Shaping a minibinder against an acyl-CoA thioesterase

The starting design, a 65-residue minibinder, lays its third strand alongside a strand of an acyl-CoA thioesterase from Actinomycetota, and the loop that follows rests on the target's sheet. Structures and outcomes here are all computed, so every statement about binding reflects a calculation rather than an experiment.

Target sequence: MTTDRGHVARVPILLRNRDMDTLGHLNQSLYHVFIEEARTAVVLELLGKGVVDYVLARVELDHLEEVRLHDREVAAESWIERVGTKSLSIGSRVVKLDGTVVAQGTTVLVAWDPEARGSRTIGDEERAALLAGLPDAS

Starting binder: LPAPVRRVLRRARERGDIPELFVFRNADGRTVYIVITLMKDGTIRIIIYVAGYDYDESEFLADDQ

Backbone model:
Amino acid sequence: MTTDRGHVARVPILLRNRDMDTLGHLNQSLYHVFIEEARTAVVLELLGKGVVDYVLARVELDHLEEVRLHDREVAAESWIERVGTKSLSIGSRVVKLDGTVVAQGTTVLVAWDPEARGSRTIGDEERAALLAGLPDAS
Amino acid sequence: LPAPVRRVLRRARERGDIPELFVFRNADGRTVYIVITLMKDGTIRIIIYVAGYDYDESEFLADDQ
């Protein structure tokens, strides 16, 4: 049985010596940067347009394993978990080439109206596009 | 403290983990809460919560019930 997360945005990242801290581990701040890239990618791929007005309301991230330069590459992956009335949650993980999950978590974004300077309801077409990213029930 | 932050701190203490709370204001003037928890198995859990946005937070609380 294979679990399908629906549409997954995948961003490969080549590791550089300058990404490592003094102990030879990937700087913790970079896990968040990599996940932000994948989160941005999944929204762009589903909505098919440039910048979409969303703001970050919540992040939960577990750092599970260290990453070292000899791992050479990781991938940041993101997918839609749930679409609410004014918000959506996006699942993310960072994985090594060998399949080891080194970080995982969830982000909540709130749809934003820059003119009203407040949150907005996700519109019907926008909602349908985001929901198309969810896995089929079958 | 906002309810989601209080819950995170309470659950961490109930597990015997060591949470630390950091509070600051971002460039937009909103209060940001960061909870960093060193869990017993070595996992580092980071929770960032930006206060004041209007949305239905209960949509994201199922695992906390």

Binder residues I44, I46, I48 and V50 form backbone hydrogen bonds with target H63, L61, V59 and A57, respectively. Binder R45 and D54 make salt bridges to target D62 and K86, while binder Y53, Y55 and F60 lie against the sheet. Each variant carries several replacements, always in the binder, and is compared with the incumbent, the best design so far.

Q: What happens with R45E, I47Y and D64Y?

A: Affinity is expected to fall sharply, so the starting design stays. Binder position 45 trades its salt bridge with target D62 for a like charge beside it, a probable source of repulsion. Both new tyrosines reach target E60, apparently without compensating.

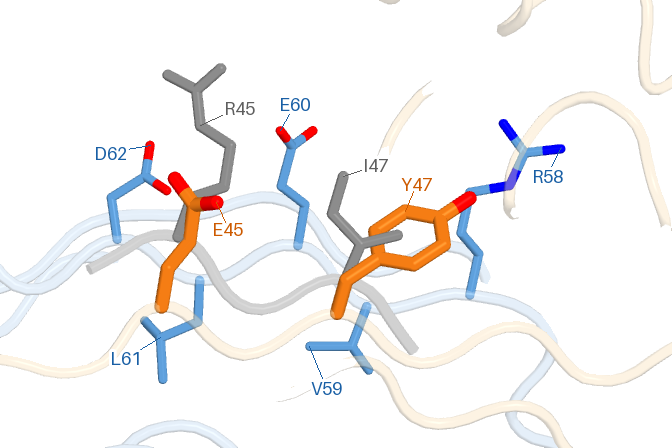
R45E and I47Y near target R58, E60 and D62, with old side chains gray, new ones orange and target residues blue. The close-ups each come from a single predicted structure, whose polar contacts are dashed; only those that persist from model to model count as bonds in the text.

Q: How do I44Y and D54N fare together?

A: The pair is expected to reduce affinity. The strand's new tyrosine adds hydrogen bonds to target Q28 and H63. In the loop, neutral asparagine keeps the backbone bond to target S119 but loses the salt bridge to K86, which may outweigh that gain.

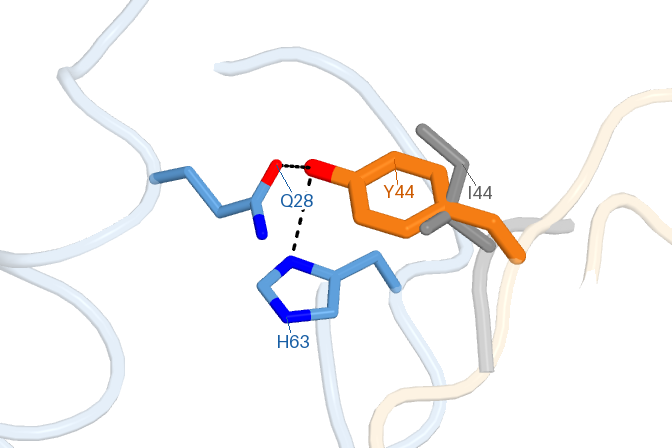
I44Y beside target Q28 and H63.

Q: What about T43I, I46T and F60S?

A: This variant is expected to enhance affinity and becomes the incumbent. Binder I43 still lies against target D62 and L64, and T46 now meets the target's helical H32. Serine gives up the phenylalanine's broad contact with the sheet, while binder D56 gains a salt bridge to target R82. The loop may be settling differently, but no single replacement can take the credit.

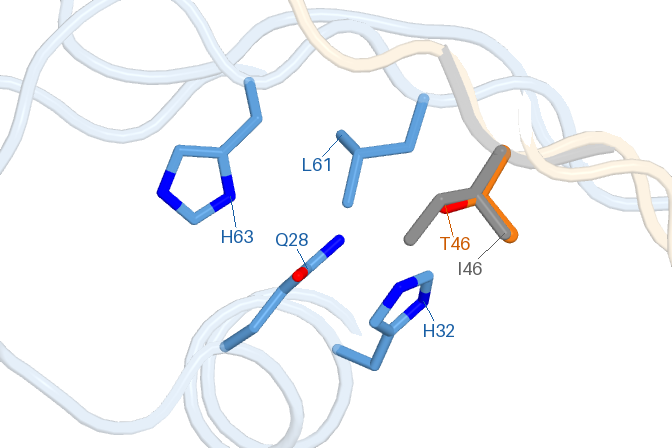
I46T among target Q28, H32, L61 and H63.

Q: Where do D54Q, E57D and E59N lead?

A: They are expected to reduce affinity. In the incumbent's loop, D54 pairs with target K86 and E59 with target R82, and the neutral amides lose both salt bridges, a plausible cause. Binder position 57 makes little contact before or after.

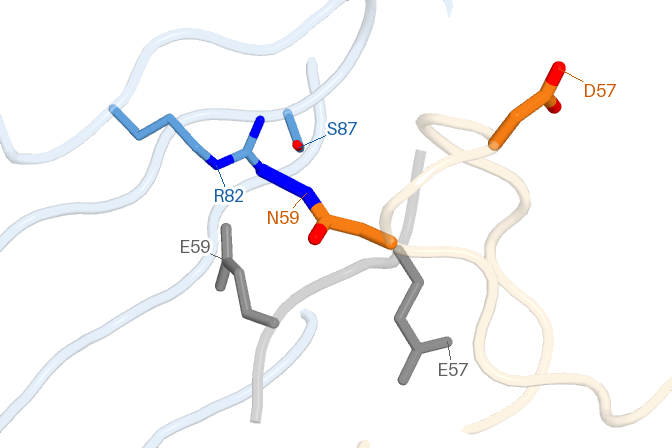
E59N and E57D with target R82 and S87, the old binder overlaid on the new pose.

Q: What follows from R45H, E59W and A62G?

A: A large reduction in affinity is expected. Histidine hydrogen-bonds to target E60 and D62 but lacks arginine's salt bridge. Tryptophan covers target R82, G84, S87 and L88, yet both binder 59 and D56 lose their salt bridges to R82. Added surface seems a poor trade for these charge pairs.

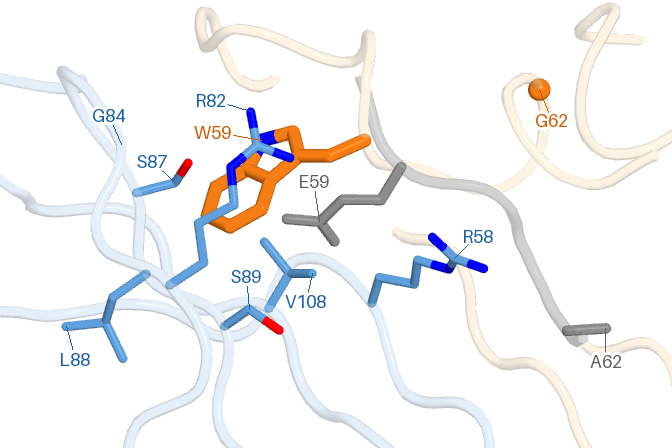
E59W and A62G near target R82, G84, S87 and L88.

Q: How does the strand respond to I47T and Y49I?

A: These replacements are expected to enhance affinity, and both carry forward. Binder I49 settles against target R58, which the tyrosine only grazed. The smaller T47 withdraws from target E60, and binder R45 gains a salt bridge there, perhaps using the freed room. Binder D56 loses its bridge to target R82.

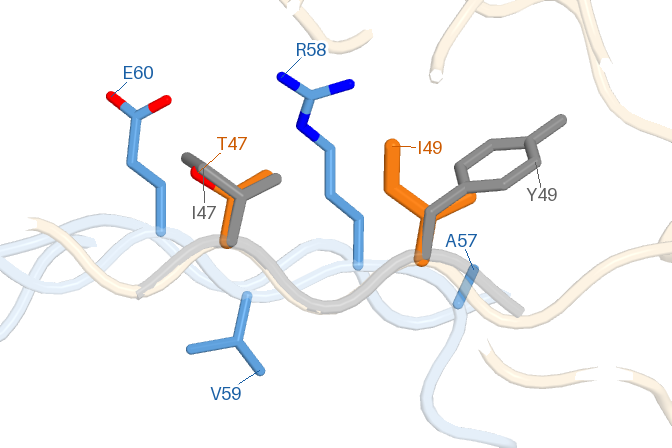
I47T and Y49I across from target A57, R58, V59 and E60.

Q: What is the effect of I44V with E59W?

A: The variant is expected to reduce affinity. Valine preserves the contacts with target H63, so suspicion falls on the loop. The incumbent's E59 now hydrogen-bonds to target T85. Tryptophan loses those bonds, and neighbouring binder S60 lets go of target S89 and V108.

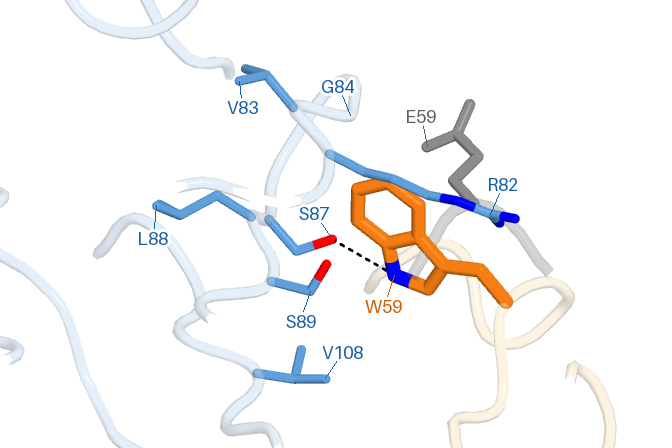
E59W against target R82, V83, G84, S87 and L88.

Q: What do D54T, Y55R and E59R do to the loop?

A: They are expected to reduce affinity greatly. All three positions lose steady contact, including the salt bridge to target K86 and the tyrosine's cover of target A57, V108 and V110. Removing two acids and adding two arginines probably suits a surface bearing R82 and K86 badly.

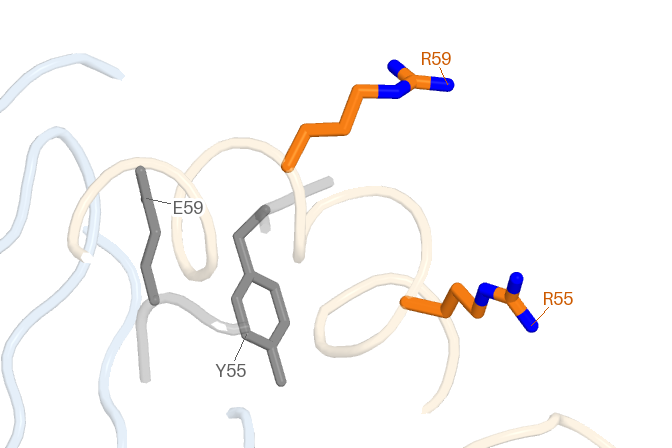
E59R and Y55R, with the old binder overlaid on the new pose and no target residue near enough to draw.

Q: How about V50W, D54S and E59D?

A: Lower affinity is expected. Tryptophan spreads over target L56 through V59, and aspartate hydrogen-bonds to the backbone of target T85 through S87. However, serine cannot keep the K86 salt bridge, binder I48 loses side-chain contact with target V59, and binder S60 leaves target S89 and V108. Those losses may dominate.

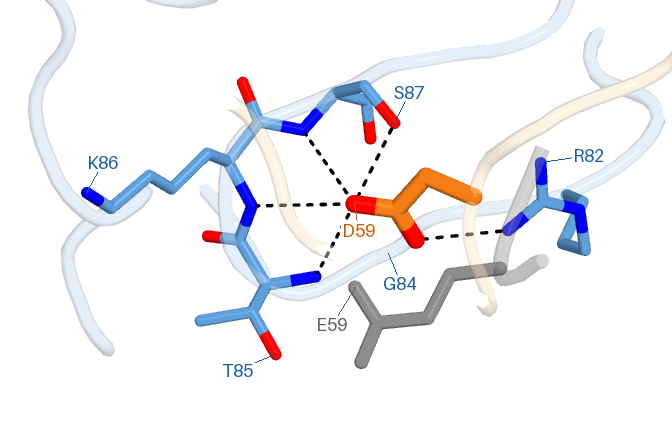
E59D beside target R82 and G84 through S87.

Q: What results from I44E, E59Y and Q65T?

A: This set is expected to reduce affinity. Glutamate at binder 44 keeps the backbone pairing but loses side-chain contact with target H63. Tyrosine gives up the hydrogen bonds to target T85 and only brushes S89 and V108. Either loss could matter, whereas binder 65 has no steady contact in either form.

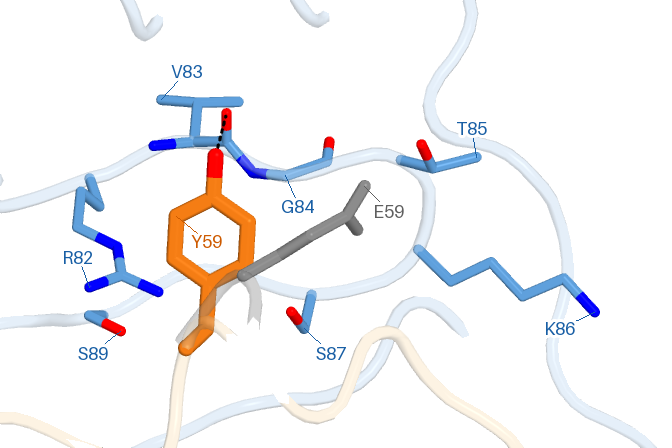
E59Y near target G84, T85 and S89.

Q: How do T46Q, S60A and L61A compare?

A: Affinity is expected to stay about the same, and the incumbent is kept. Glutamine hydrogen-bonds to target H32. Alanine at binder 60 retains serine's contacts with target S89 and V108, suggesting that the hydroxyl is dispensable. Shortening binder 61 loses contact with target R58, a cost either small or offset.

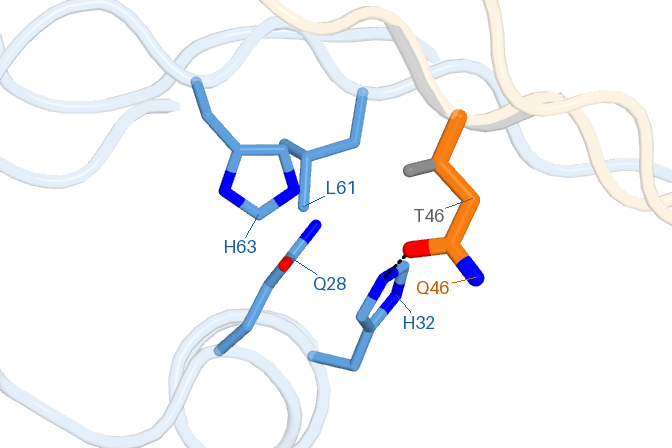
T46Q among target Q28, H32, L61 and H63.

Q: What comes of V50Q, D54H and S60M?

A: Together they are expected to reduce affinity. Methionine fills the patch formed by target R82, V83, S87, L88, S89 and V108, though without the backbone bond to S89. Glutamine gives up side-chain contact with target A57, and histidine loses both K86 and S119. These losses could mask any benefit from methionine.

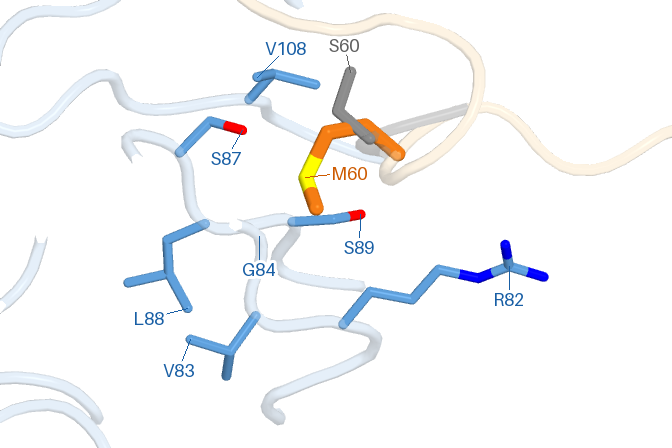
S60M against target R82, V83, S87, L88, S89 and V108.

Q: And I34E, T47H and S60I?

A: The variant is expected to enhance affinity and takes over as incumbent. Isoleucine fills the same patch as methionine while keeping the backbone bond to target S89, and histidine hydrogen-bonds to target E60, which binder R45 no longer bridges. Binder E57 also gains a salt bridge to target R58. Any of these may help, while contacts reveal no role for E34, on the binder's second strand.

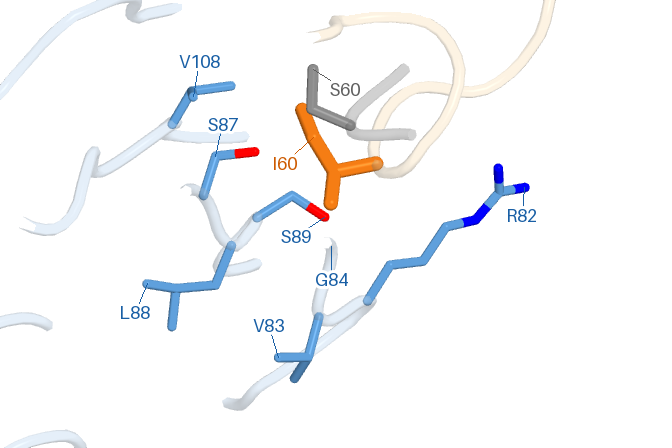
S60I amid target R82, V83, S87, L88, S89 and V108.

Q: What changes with R45V, E57R and I60V?

A: A steep drop in affinity is expected. Binder 45 loses its salt bridge to target D62, and binder 57 loses its bridge to target R58, whose charge it now shares. Valine at 60 scarcely reaches target R82 and V108. With three attachments weakened at once, blame cannot be divided.

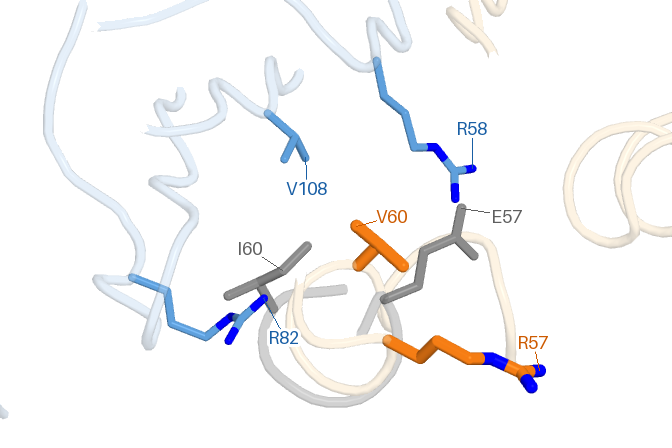
I60V and E57R with target R58, R82 and V108, the old binder overlaid on the new pose.

Q: How does the design take I48M, E57K and L61I?

A: These are expected to reduce affinity substantially. Methionine keeps the backbone pairing with target V59 but loses the side-chain fit. Lysine forfeits the bridge to target R58, and isoleucine at 61 loses target R58, R82 and V108. Binder I60 also sheds contacts, suggesting that the loop's residues position one another.

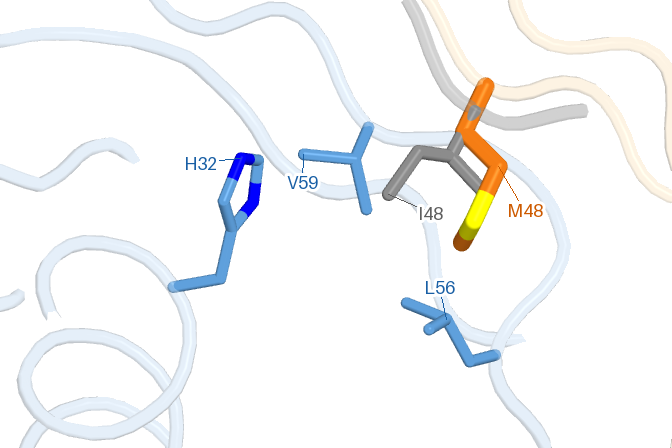
I48M near target H32, L56 and V59.

Q: What is the outcome of Y55F, E57D and A62Q?

A: Affinity is expected to be much lower. Aspartate keeps the bridge to target R58, and binder 62 stays marginal. Phenylalanine keeps most of the tyrosine's contacts but exchanges target V108 for R58, while binder I60 slips from target V83, S87 and L88. A shifted loop may be responsible, though the contacts explain the size of the drop only partly.

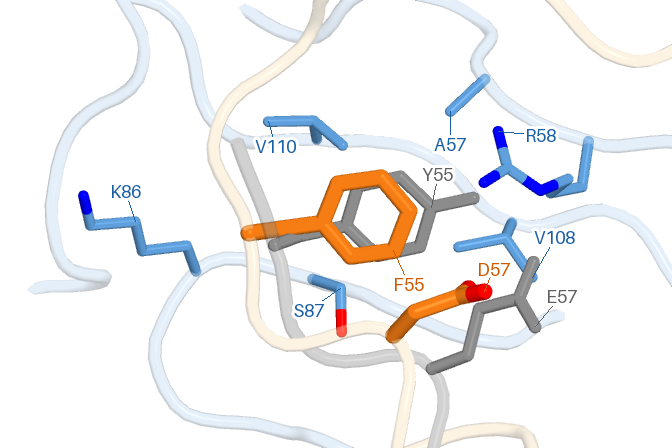
Y55F and E57D near target A57, R58, S87, V108 and V110.

Q: Where do M39V, Y53F and Q65W leave the design?

A: They are expected to reduce affinity markedly. Binder 39, on the second strand, has little contact to lose, and phenylalanine still covers target V55, A57 and W112. The terminal tryptophan bonds to target E60 instead of T106, while binder R45 loses touch with E60 and binder I60 with target S89. These modest shifts do not clearly account for so large a change.

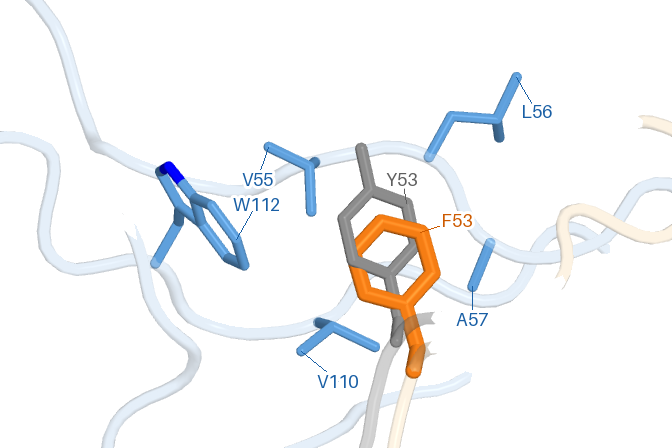
Y53F beside target V55, A57, V110 and W112.

Q: What happens with Y55I, L61F and A62M?

A: The combination is expected to reduce affinity. Isoleucine loses the tyrosine's reach to target A57, S87 and V108, and phenylalanine keeps only target R58. Methionine gains target R82, but the loop's salt bridges to target K86 and R58 both vanish, probably a greater cost.

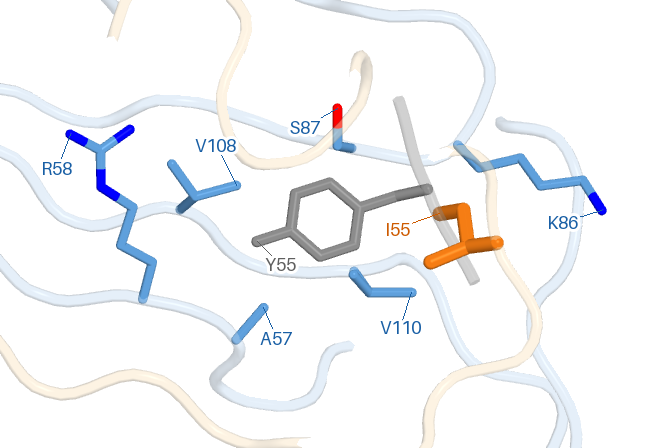
Y55I near target A57, K86, S87, V108 and V110.

The best design overall is the incumbent reached with I34E, T47H and S60I. Relative to the start it carries I34E, T43I, I46T, I47H, Y49I and F60I. It is expected to enhance affinity greatly, and its interface is predicted with confidence.

Final binder: LPAPVRRVLRRARERGDIPELFVFRNADGRTVYEVITLMKDGIIRTHIIVAGYDYDESEILADDQ

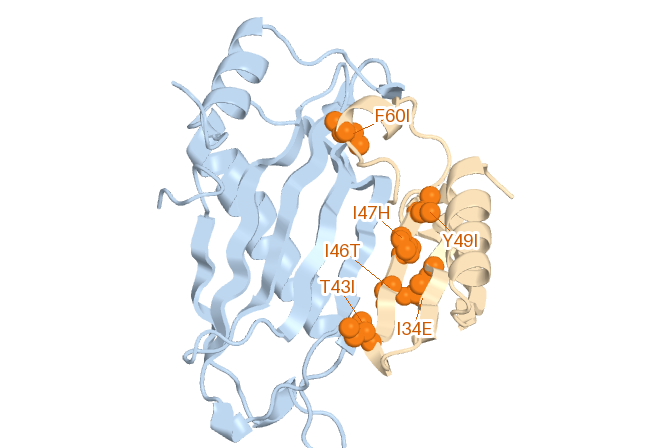
The final complex, with the target pale blue, the binder pale orange and side chains that differ from the start as orange spheres.

The predictions favor a binder strand paired along target A57 to H63, with branched hydrophobic side chains at binder 43, 44, 48 and 50. Threonine or glutamine suits binder 46, and histidine at 47 offers target E60 a hydrogen bond. They also favor complementary charges: binder R45 for target D62, D54 for target K86, and E57 for target R58, with binder E59 hydrogen-bonding to target T85.

In the loop, the favored arrangement has tyrosines at binder 53 and 55 over target V55, A57, V110 and W112, isoleucine at 60 between target R82, S89 and V108, and leucine at 61 beside target R58. The changes to avoid are replacing R45, removing the acid at 54, putting positive charge at 57 or 59, and trading E59 for an aromatic ring. Since replacements always came in groups, these preferences are inferences, firmest at binder 45, 54 and 59, where different substitutions repeatedly accompany lower predicted affinity.